The target is ribosomal silencing factor RsfS from Pasteurellaceae, a bacterial protein that restrains translation by keeping the ribosomal subunits from joining. The site addressed here spans strands, loops and a helical region near the C-terminus, and it mixes hydrophobic side chains with polar and charged ones.

Target sequence: MRERNVEQNLVEFLTKTLDDLKAQDILAIDVKGKSSITDTMILATGTSSRHVASTAERLITEAKQAGFEVFGDEGKAVADWIVVDFGQAIVHLLQSDSREMYQLEKLWA

The binder is an antibody Fv, which starts as: VH: EVTLKESGPALVKPTQTLTLTCTFSGFSLASYRVMVGWIRQPPGKALEWLANIVPDVMKGYNPSLKNRLTISKDTSKNQVVLTMTNMDPVDTATYYCARVDKRELLVWGQGTMVTVSS VL: DIQMTQSPSSLSASVGDRVTITCLASEDINNKLAWYQQKPGKAPKLLIYAADNLGSGVPSRFSGSGSGTDYTLTISSLQPEDFATYYCQQYDDLPWTFGGGTKVEIK

Here is the predicted structure of the unmutated complex.
Amino acid sequence: MRERNVEQNLVEFLTKTLDDLKAQDILAIDVKGKSSITDTMILATGTSSRHVASTAERLITEAKQAGFEVFGDEGKAVADWIVVDFGQAIVHLLQSDSREMYQLEKLWA
Amino acid sequence: EVTLKESGPALVKPTQTLTLTCTFSGFSLASYRVMVGWIRQPPGKALEWLANIVPDVMKGYNPSLKNRLTISKDTSKNQVVLTMTNMDPVDTATYYCARVDKRELLVWGQGTMVTVSS
Amino acid sequence: DIQMTQSPSSLSASVGDRVTITCLASEDINNKLAWYQQKPGKAPKLLIYAADNLGSGVPSRFSGSGSGTDYTLTISSLQPEDFATYYCQQYDDLPWTFGGGTKVEIK
Repeated sequence: MRERNVEQNLVEFLTKTLDDLKAQDILAIDVKGKSSITDTMILATGTSSRHVASTAERLITEAKQAGFEVFGDEGKAVADWIVVDFGQAIVHLLQSDSREMYQLEKLWA
Repeated sequence: EVTLKESGPALVKPTQTLTLTCTFSGFSLASYRVMVGWIRQPPGKALEWLANIVPDVMKGYNPSLKNRLTISKDTSKNQVVLTMTNMDPVDTATYYCARVDKRELLVWGQGTMVTVSS
Repeated sequence: DIQMTQSPSSLSASVGDRVTITCLASEDINNKLAWYQQKPGKAPKLLIYAADNLGSGVPSRFSGSGSGTDYTLTISSLQPEDFATYYCQQYDDLPWTFGGGTKVEIK
């Protein structure tokens, strides 16, 4: 059971770090009981591909320094949509036009 | 190069469940950042969006059909699967799968014609 | 649901003609509009996305314009290979919806 404090600490850390890095429209979606792969999906918007890429890299670096495990990342080459897997949370970082097109917050089981 | 191929029965009887499979090559469904959809087109009529999927929890359905549709992925076979229950002759259509992409919007498969009749 | 009204439903034109097809959305779709070409027996092919951006490999005789609720596809000089049915699609909100199509016939 992941109800206690580990997921909350991770989600709070990731949300704060994304905000400090000037990501916009940060949204955490509780998917406990709906997903077999994570408990929380975190959506955030970057203002450019460069901002998306740098934010993802800094997020990974700062999470590791804070003692959180990073299980992988995808999409850095183009940086229109980067995903970082922290286990109990997955971060989706998108440019604004990609965020608007994919509408991930409107997709749920 | 990403390619998509639909497969399934050409003929289905009323009330039966349709199962359609979209097989990918040139890209992996193990990725968290792939979106696949299904669209159908009745003969001589407009296109109708049915469903989208991105990782196992992010699924969207056309509200008019949502009680009849299930979309899932099979990562081991690199396939997306659509099931549609309680088929009726009005569901006769060409069914397309498509990858959703920022620059090409919808990259379509060839489509598969499904006829629903007794 | 956002309704897409496409006109005309069909047209006939000669090679070299300028052809215009219109698409009206029931509400503002914020330029989230695509145009597709579909030839008989084939899947649709993207022509225009984001109202006015040319798709990859699409001839420059195709162009899109409009904003808000009113959008237009223009073929500046119709070619024999442009015989097809054309569809608009909004992707501003789910469910994604398509226009009824415009069949272009070459005289």

Numbering runs sequentially along each chain. Antibody residues are marked VH or VL, and unmarked residues belong to the target. Each mutant is compared with the parent, the best design so far. All structures and binding outcomes here are computed predictions, not measurements.

## Mutant 1: VH Gly60Asp

Looking at VH Gly60Asp, the predicted binding verdict is strongly unfavorable. The CDR-H2 glycine only grazes Leu107, and with aspartate the complex cannot be modelled reliably. A charge beside a leucine, or the loss of glycine's backbone freedom, may be responsible. The parent is unchanged.

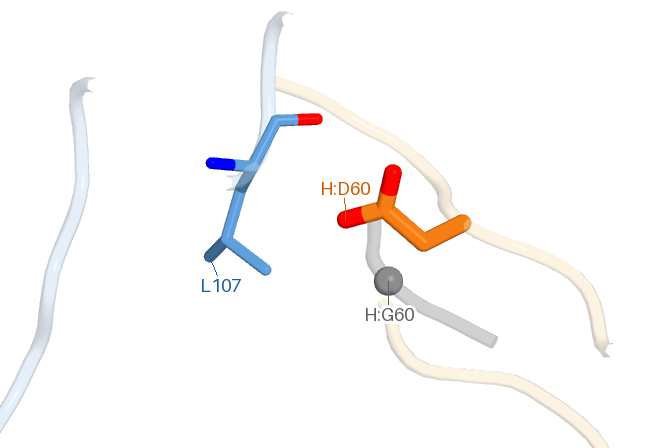
VH Gly60Asp beside target Leu107, with the old side chain gray, the new one orange and target residues blue. These views use one predicted model apiece and draw its polar contacts as dashes; the discussion ignores those that don't recur across predictions.

## Mutant 2: VH Leu105Trp

VH Leu105Trp has essentially no effect on predicted binding and is not kept. The CDR-H3 leucine rests against Met101, which tryptophan hardly reaches. Elsewhere, gains such as VH Val54 meeting Leu104 and Leu107 may offset losses that include the salt bridge from VL Lys32 to Glu100.

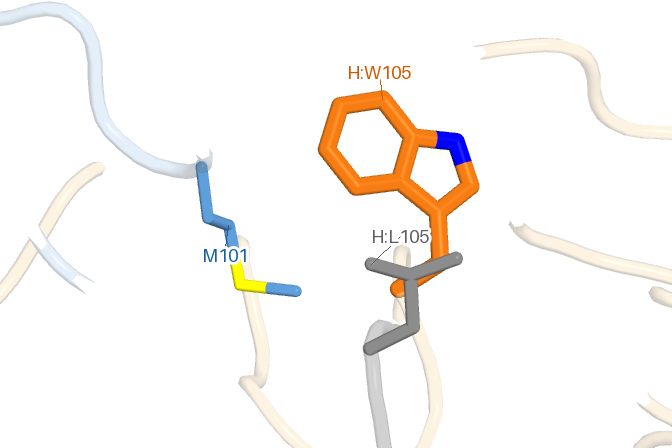
VH Leu105Trp beside target Met101.

## Mutant 3: VH Met35Ser

When VH Met35Ser is introduced into the parent, predicted binding declines. Both residues touch Tyr102 from CDR-H1, but small, polar serine probably covers the ring less well. VH Asp56 also loses its hydrogen bond to the Ser36 backbone. Methionine stays.

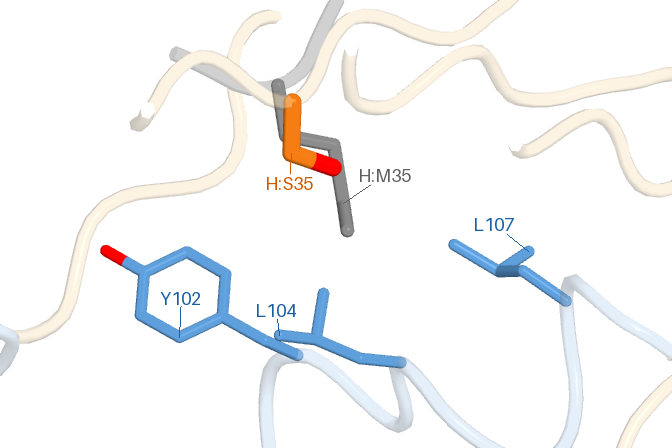
VH Met35Ser with target Tyr102, Leu104 and Leu107.

## Mutant 4: VH Met35Glu

For VH Met35Glu, the computed verdict is strongly unfavorable. Methionine's contact with Tyr102 gives way to a model too uncertain to interpret. Together with the serine result, this suggests that the position prefers a nonpolar side chain and tolerates a negative charge especially poorly. The edit is dropped.

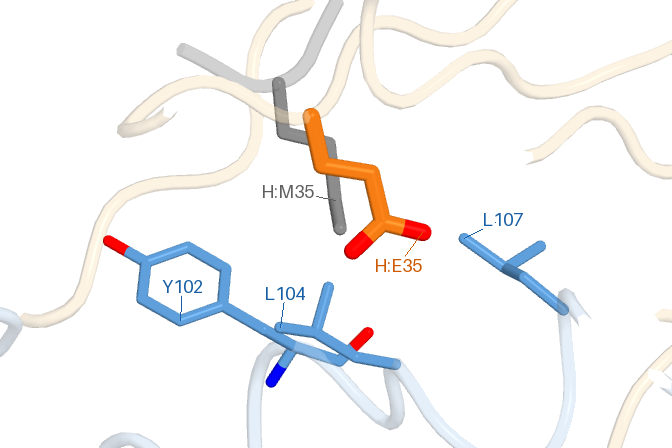
VH Met35Glu with target Tyr102, Leu104 and Leu107.

## Mutant 5: VL Leu94Val

VL Leu94Val leaves predicted binding about the same. The CDR-L3 leucine skims Gln103, Lys106 and Leu107, while valine settles against Lys106. Either hydrophobic residue seems adequate, and the parent keeps leucine.

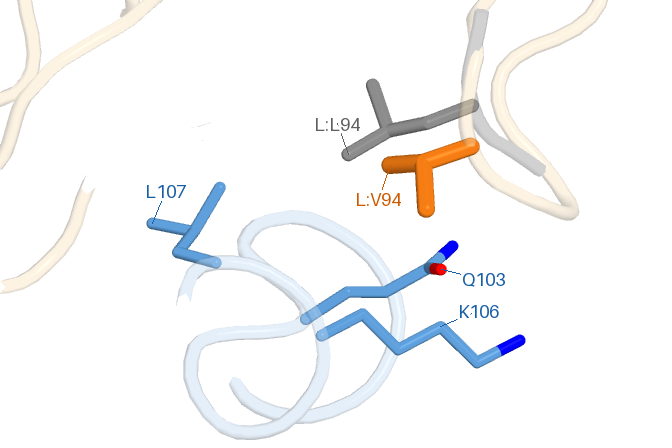
VL Leu94Val with target Gln103, Lys106 and Leu107.

## Mutant 6: VH Val54Met

When VH Val54Met enters the parent, modelled binding declines. Methionine retains this CDR-H2 position's contact with Trp81 and adds Leu104 and Leu107, while VH Lys102 loses touch with Asp80. The contacts do not readily explain the decline, a reminder that reaching more residues need not mean fitting better. Valine stays.

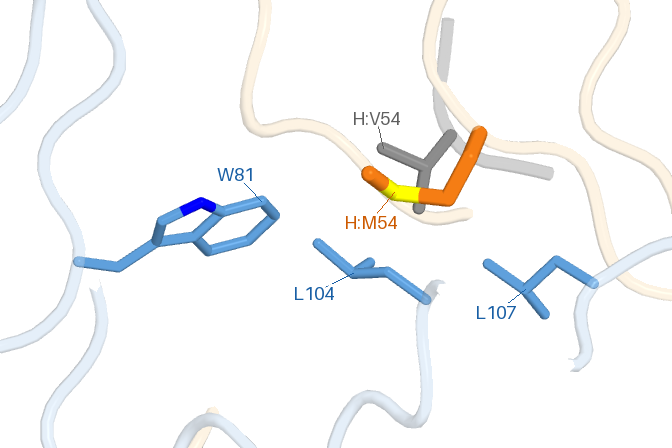
VH Val54Met with target Trp81, Leu104 and Leu107.

## Mutant 7: VL Asp93Tyr

Looking at VL Asp93Tyr, the predicted verdict is strongly unfavorable. The CDR-L3 aspartate forms a salt bridge with Lys106, and the mutant yields no trustworthy binding arrangement. Tyrosine both removes the complementary charge and adds bulk, so either could be the cause. Aspartate is retained.

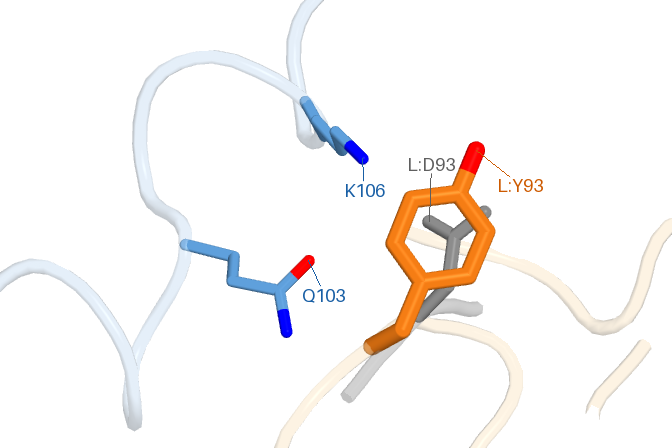
VL Asp93Tyr with target Gln103 and Lys106.

## Mutant 8: VH Met58Phe

VH Met58Phe improves predicted binding. In CDR-H2, methionine lies against Met41, Leu104 and Leu107. Phenylalanine keeps those neighbours and also reaches Ile29 and Trp108. Its broad, rigid ring probably fills this hydrophobic pocket between strands and helix better than a flexible chain does. This mutant becomes the parent.

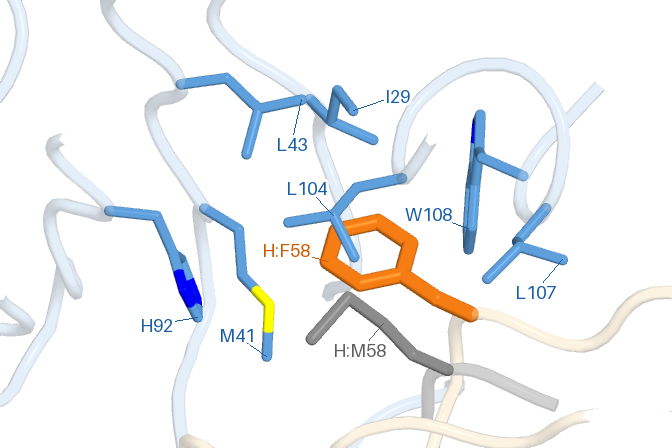
VH Met58Phe among target Ile29, Met41, Leu104, Leu107 and Trp108.

## Mutant 9: VH Asp56Asn

When VH Asp56Asn is introduced, predicted binding declines. The CDR-H2 aspartate hydrogen-bonds to Ser35 and Ser36, including the Ser36 backbone. Asparagine still touches Ile37 but bonds only to Ser35, through its own backbone. A carboxylate appears better suited to this loop's hydrogen-bond donors than an amide of similar size, and aspartate stays.

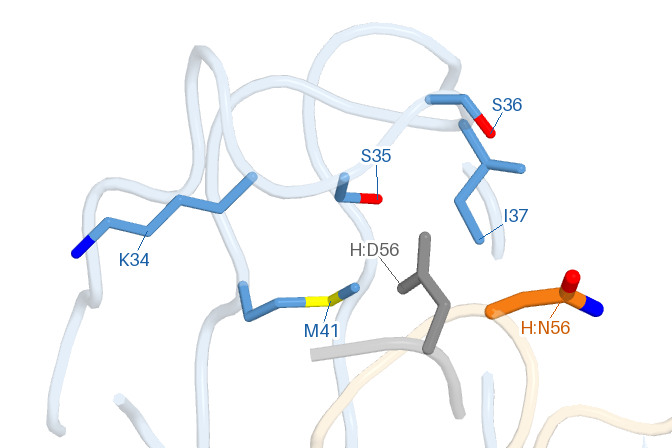
VH Asp56Asn with target Ser35, Ser36 and Ile37.

## Mutant 10: VH Tyr32Ala

For VH Tyr32Ala, the modelled verdict is unfavorable. The CDR-H1 tyrosine lies across Ile37, Val83, Asp85 and Ile90 and hydrogen-bonds to Asp85. Alanine preserves only the Val83 contact and the bond from its backbone to Glu74. Losing both ring and hydroxyl likely accounts for the cost. The parent stands.

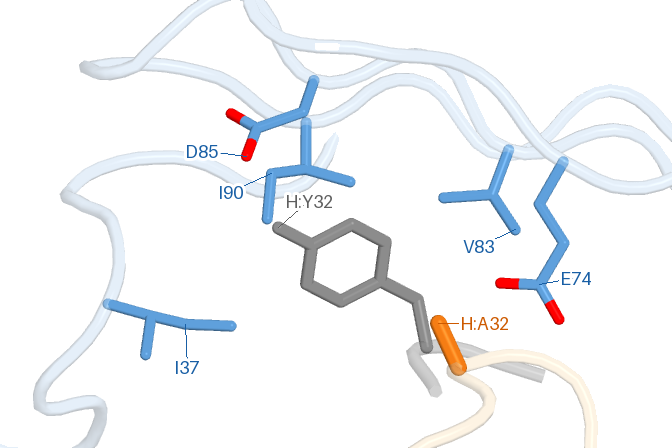
VH Tyr32Ala with target Ile37, Glu74, Val83, Asp85 and Ile90.

## Mutant 11: VH Phe58Leu

VH Phe58Leu is predicted to weaken binding. Leucine holds on to Leu104, Leu107 and Trp108 but gives up Ile29 and Met41, and nearby VH Asp56 loses its bonds to Ser36. Hydrophobic character alone seems insufficient without the reach to span the pocket. Phenylalanine remains.

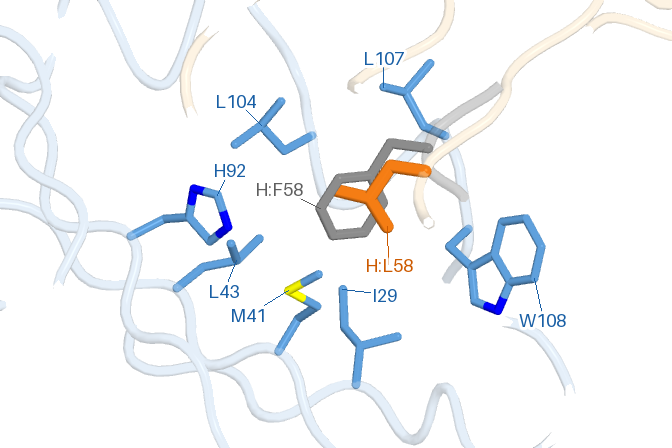
VH Phe58Leu among target Ile29, Met41, Leu104, Leu107 and Trp108.

## Mutant 12: VH Asp101Asn

With VH Asp101Asn in the parent, computed binding holds steady. Either residue at this CDR-H3 position makes only glancing contact with Met101 and Tyr102, so the charge seems to matter little. The edit is not carried forward.

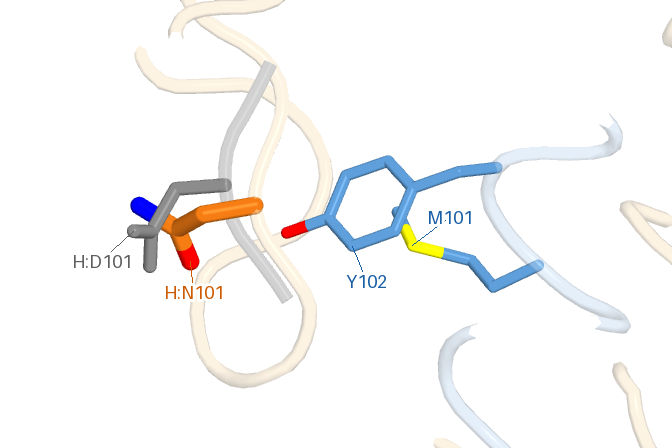
VH Asp101Asn with target Met101 and Tyr102.

## Mutant 13: VH Lys102Ala

Looking at VH Lys102Ala, the predicted verdict is favorable. The CDR-H3 lysine touches Asp80 and forms a salt bridge with Asp97. Alanine gives these up, keeps the bond from its backbone to Tyr102, and nestles against Ser98 and Tyr102. VL Leu94 also gains contact with Lys106, and VL Trp96 with Met101.

A small side chain may let the loops seat more snugly, outweighing a salt bridge that requires a flexible lysine to shed water and hold still. This mutant becomes the parent.

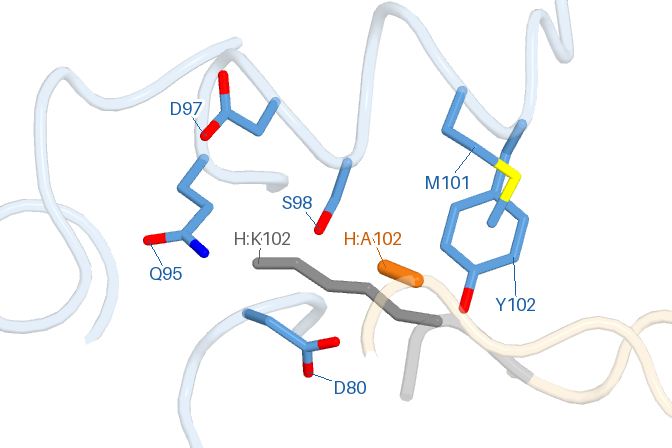
VH Lys102Ala with target Asp80, Asp97, Ser98 and Tyr102.

## Mutant 14: VL Lys32Gly

VL Lys32Gly weakens predicted binding and is dropped. The CDR-L1 lysine pairs with Glu100, whereas glycine makes no lasting contact. The lost salt bridge may contribute, but mutant 2 loses it at no net cost, so the missing side chain or a looser loop could matter too.

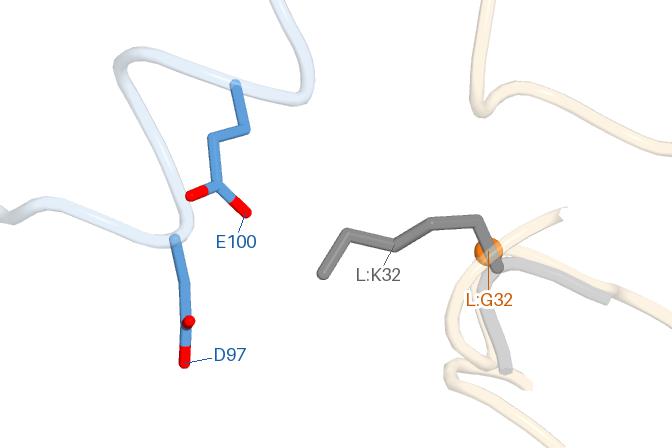
VL Lys32Gly with target Asp97 and Glu100.

## Mutant 15: VH Pro55Leu

When VH Pro55Leu is introduced, predicted binding improves. The CDR-H2 proline has no persistent target contact, while leucine reaches Ile37 and Met41, plausibly extending the hydrophobic cluster around VH Phe58. Its neighbours VH Asp56 and VH Val57 cede those same contacts, and VH Arg33 gains a salt bridge with Asp80. This mutant becomes the parent.

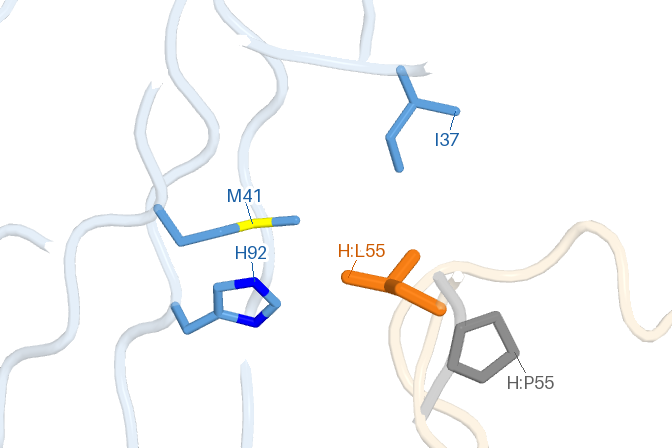
VH Pro55Leu with target Ile37, Met41 and His92.

## Mutant 16: VH Val57Pro

For VH Val57Pro, the computed verdict is strongly unfavorable. Valine sits against Lys34, Ser35 and Trp108. Proline keeps Trp108 but trades the others for Val31, and VH Asp56 loses its hold on Ser35. Proline's constrained backbone probably reshapes CDR-H2 where it meets the target loop. Valine stays.

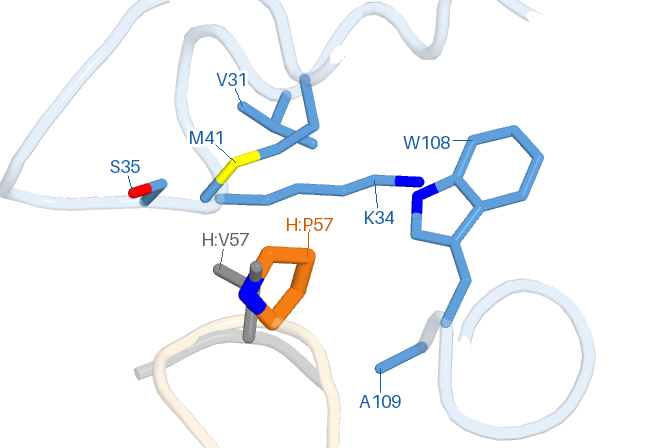
VH Val57Pro with target Val31, Lys34, Ser35 and Trp108.

## Mutant 17: VH Leu55Ser

VH Leu55Ser weakens modelled binding. Serine loses leucine's contacts with Ile37 and Met41, and the bond from VH Asp56 to Ser35 disappears. This suggests that leucine's advantage comes from its hydrophobic side chain, beyond simply replacing proline. Leucine is retained.

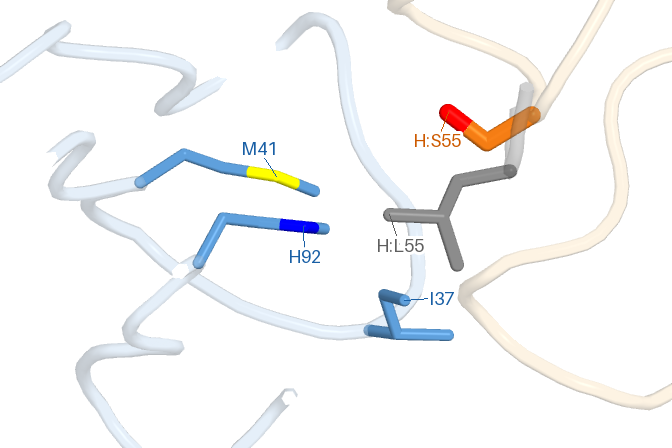
VH Leu55Ser with target Ile37, Met41 and His92.

## Mutant 18: VH Tyr32Asn

When VH Tyr32Asn is introduced, predicted binding declines. Like alanine, asparagine keeps the Val83 contact and the backbone bond to Glu74 but misses Ile37, Asp85 and Ile90. A short polar group apparently cannot stand in for a hydroxyl carried on an aromatic ring. Tyrosine stays.

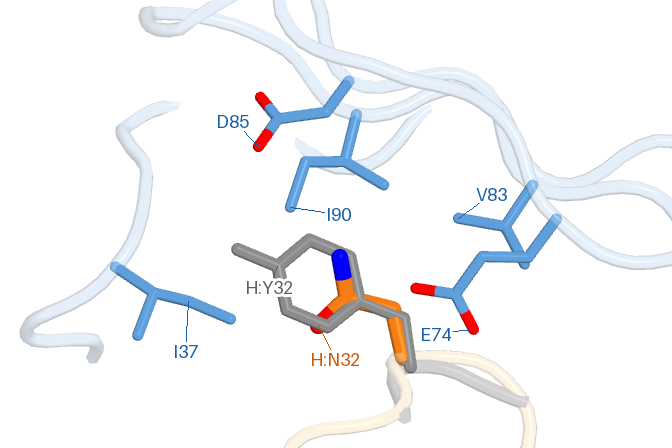
VH Tyr32Asn with target Ile37, Glu74, Val83, Asp85 and Ile90.

## The resulting design

The best design is VH Pro55Leu + VH Met58Phe + VH Lys102Ala. It is predicted to bind far better than the starting Fv, and its interface is modelled with confidence.

Final sequence: VH: EVTLKESGPALVKPTQTLTLTCTFSGFSLASYRVMVGWIRQPPGKALEWLANIVLDVFKGYNPSLKNRLTISKDTSKNQVVLTMTNMDPVDTATYYCARVDARELLVWGQGTMVTVSS VL: DIQMTQSPSSLSASVGDRVTITCLASEDINNKLAWYQQKPGKAPKLLIYAADNLGSGVPSRFSGSGSGTDYTLTISSLQPEDFATYYCQQYDDLPWTFGGGTKVEIK

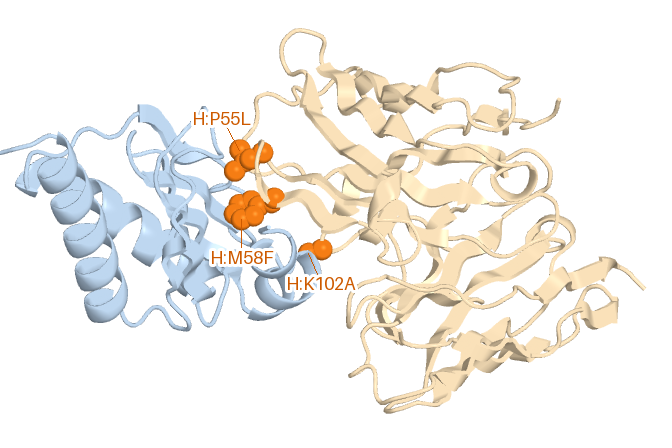
The whole final complex, with the target pale blue, the binder pale orange and side chains that differ from the start as orange spheres.

## What RsfS wants from a binder

The predictions favor well-fitted hydrophobic side chains in CDR-H2. VH Phe58 supplies an aromatic ring for the pocket of Ile29, Met41, Leu104, Leu107 and Trp108, while VH Leu55 covers Ile37 and Met41. Beside Trp81, compact VH Val54 is preferred to methionine. In CDR-H1, the models favor the ring and hydroxyl of VH Tyr32 across the target's strands, and nonpolar VH Met35 against Tyr102.

Charge is favored at particular places: acidic VH Asp56 at Ser35 and Ser36, acidic VL Asp93 opposite Lys106, and basic VL Lys32 opposite Glu100. Yet not every salt bridge is worth keeping, since small VH Ala102 is preferred to lysine beside Ser98 and Tyr102. The substitutions tried at VH Asp101, VH Leu105 and VL Leu94 make little predicted difference.

The predictions argue most strongly against acidic replacements for VH Met35 or VH Gly60, proline in place of VH Val57, and tyrosine in place of VL Asp93. They also disfavor shrinking VH Tyr32, VH Met35, VH Leu55 or VH Phe58, whose size and chemistry appear to match the surfaces they cover.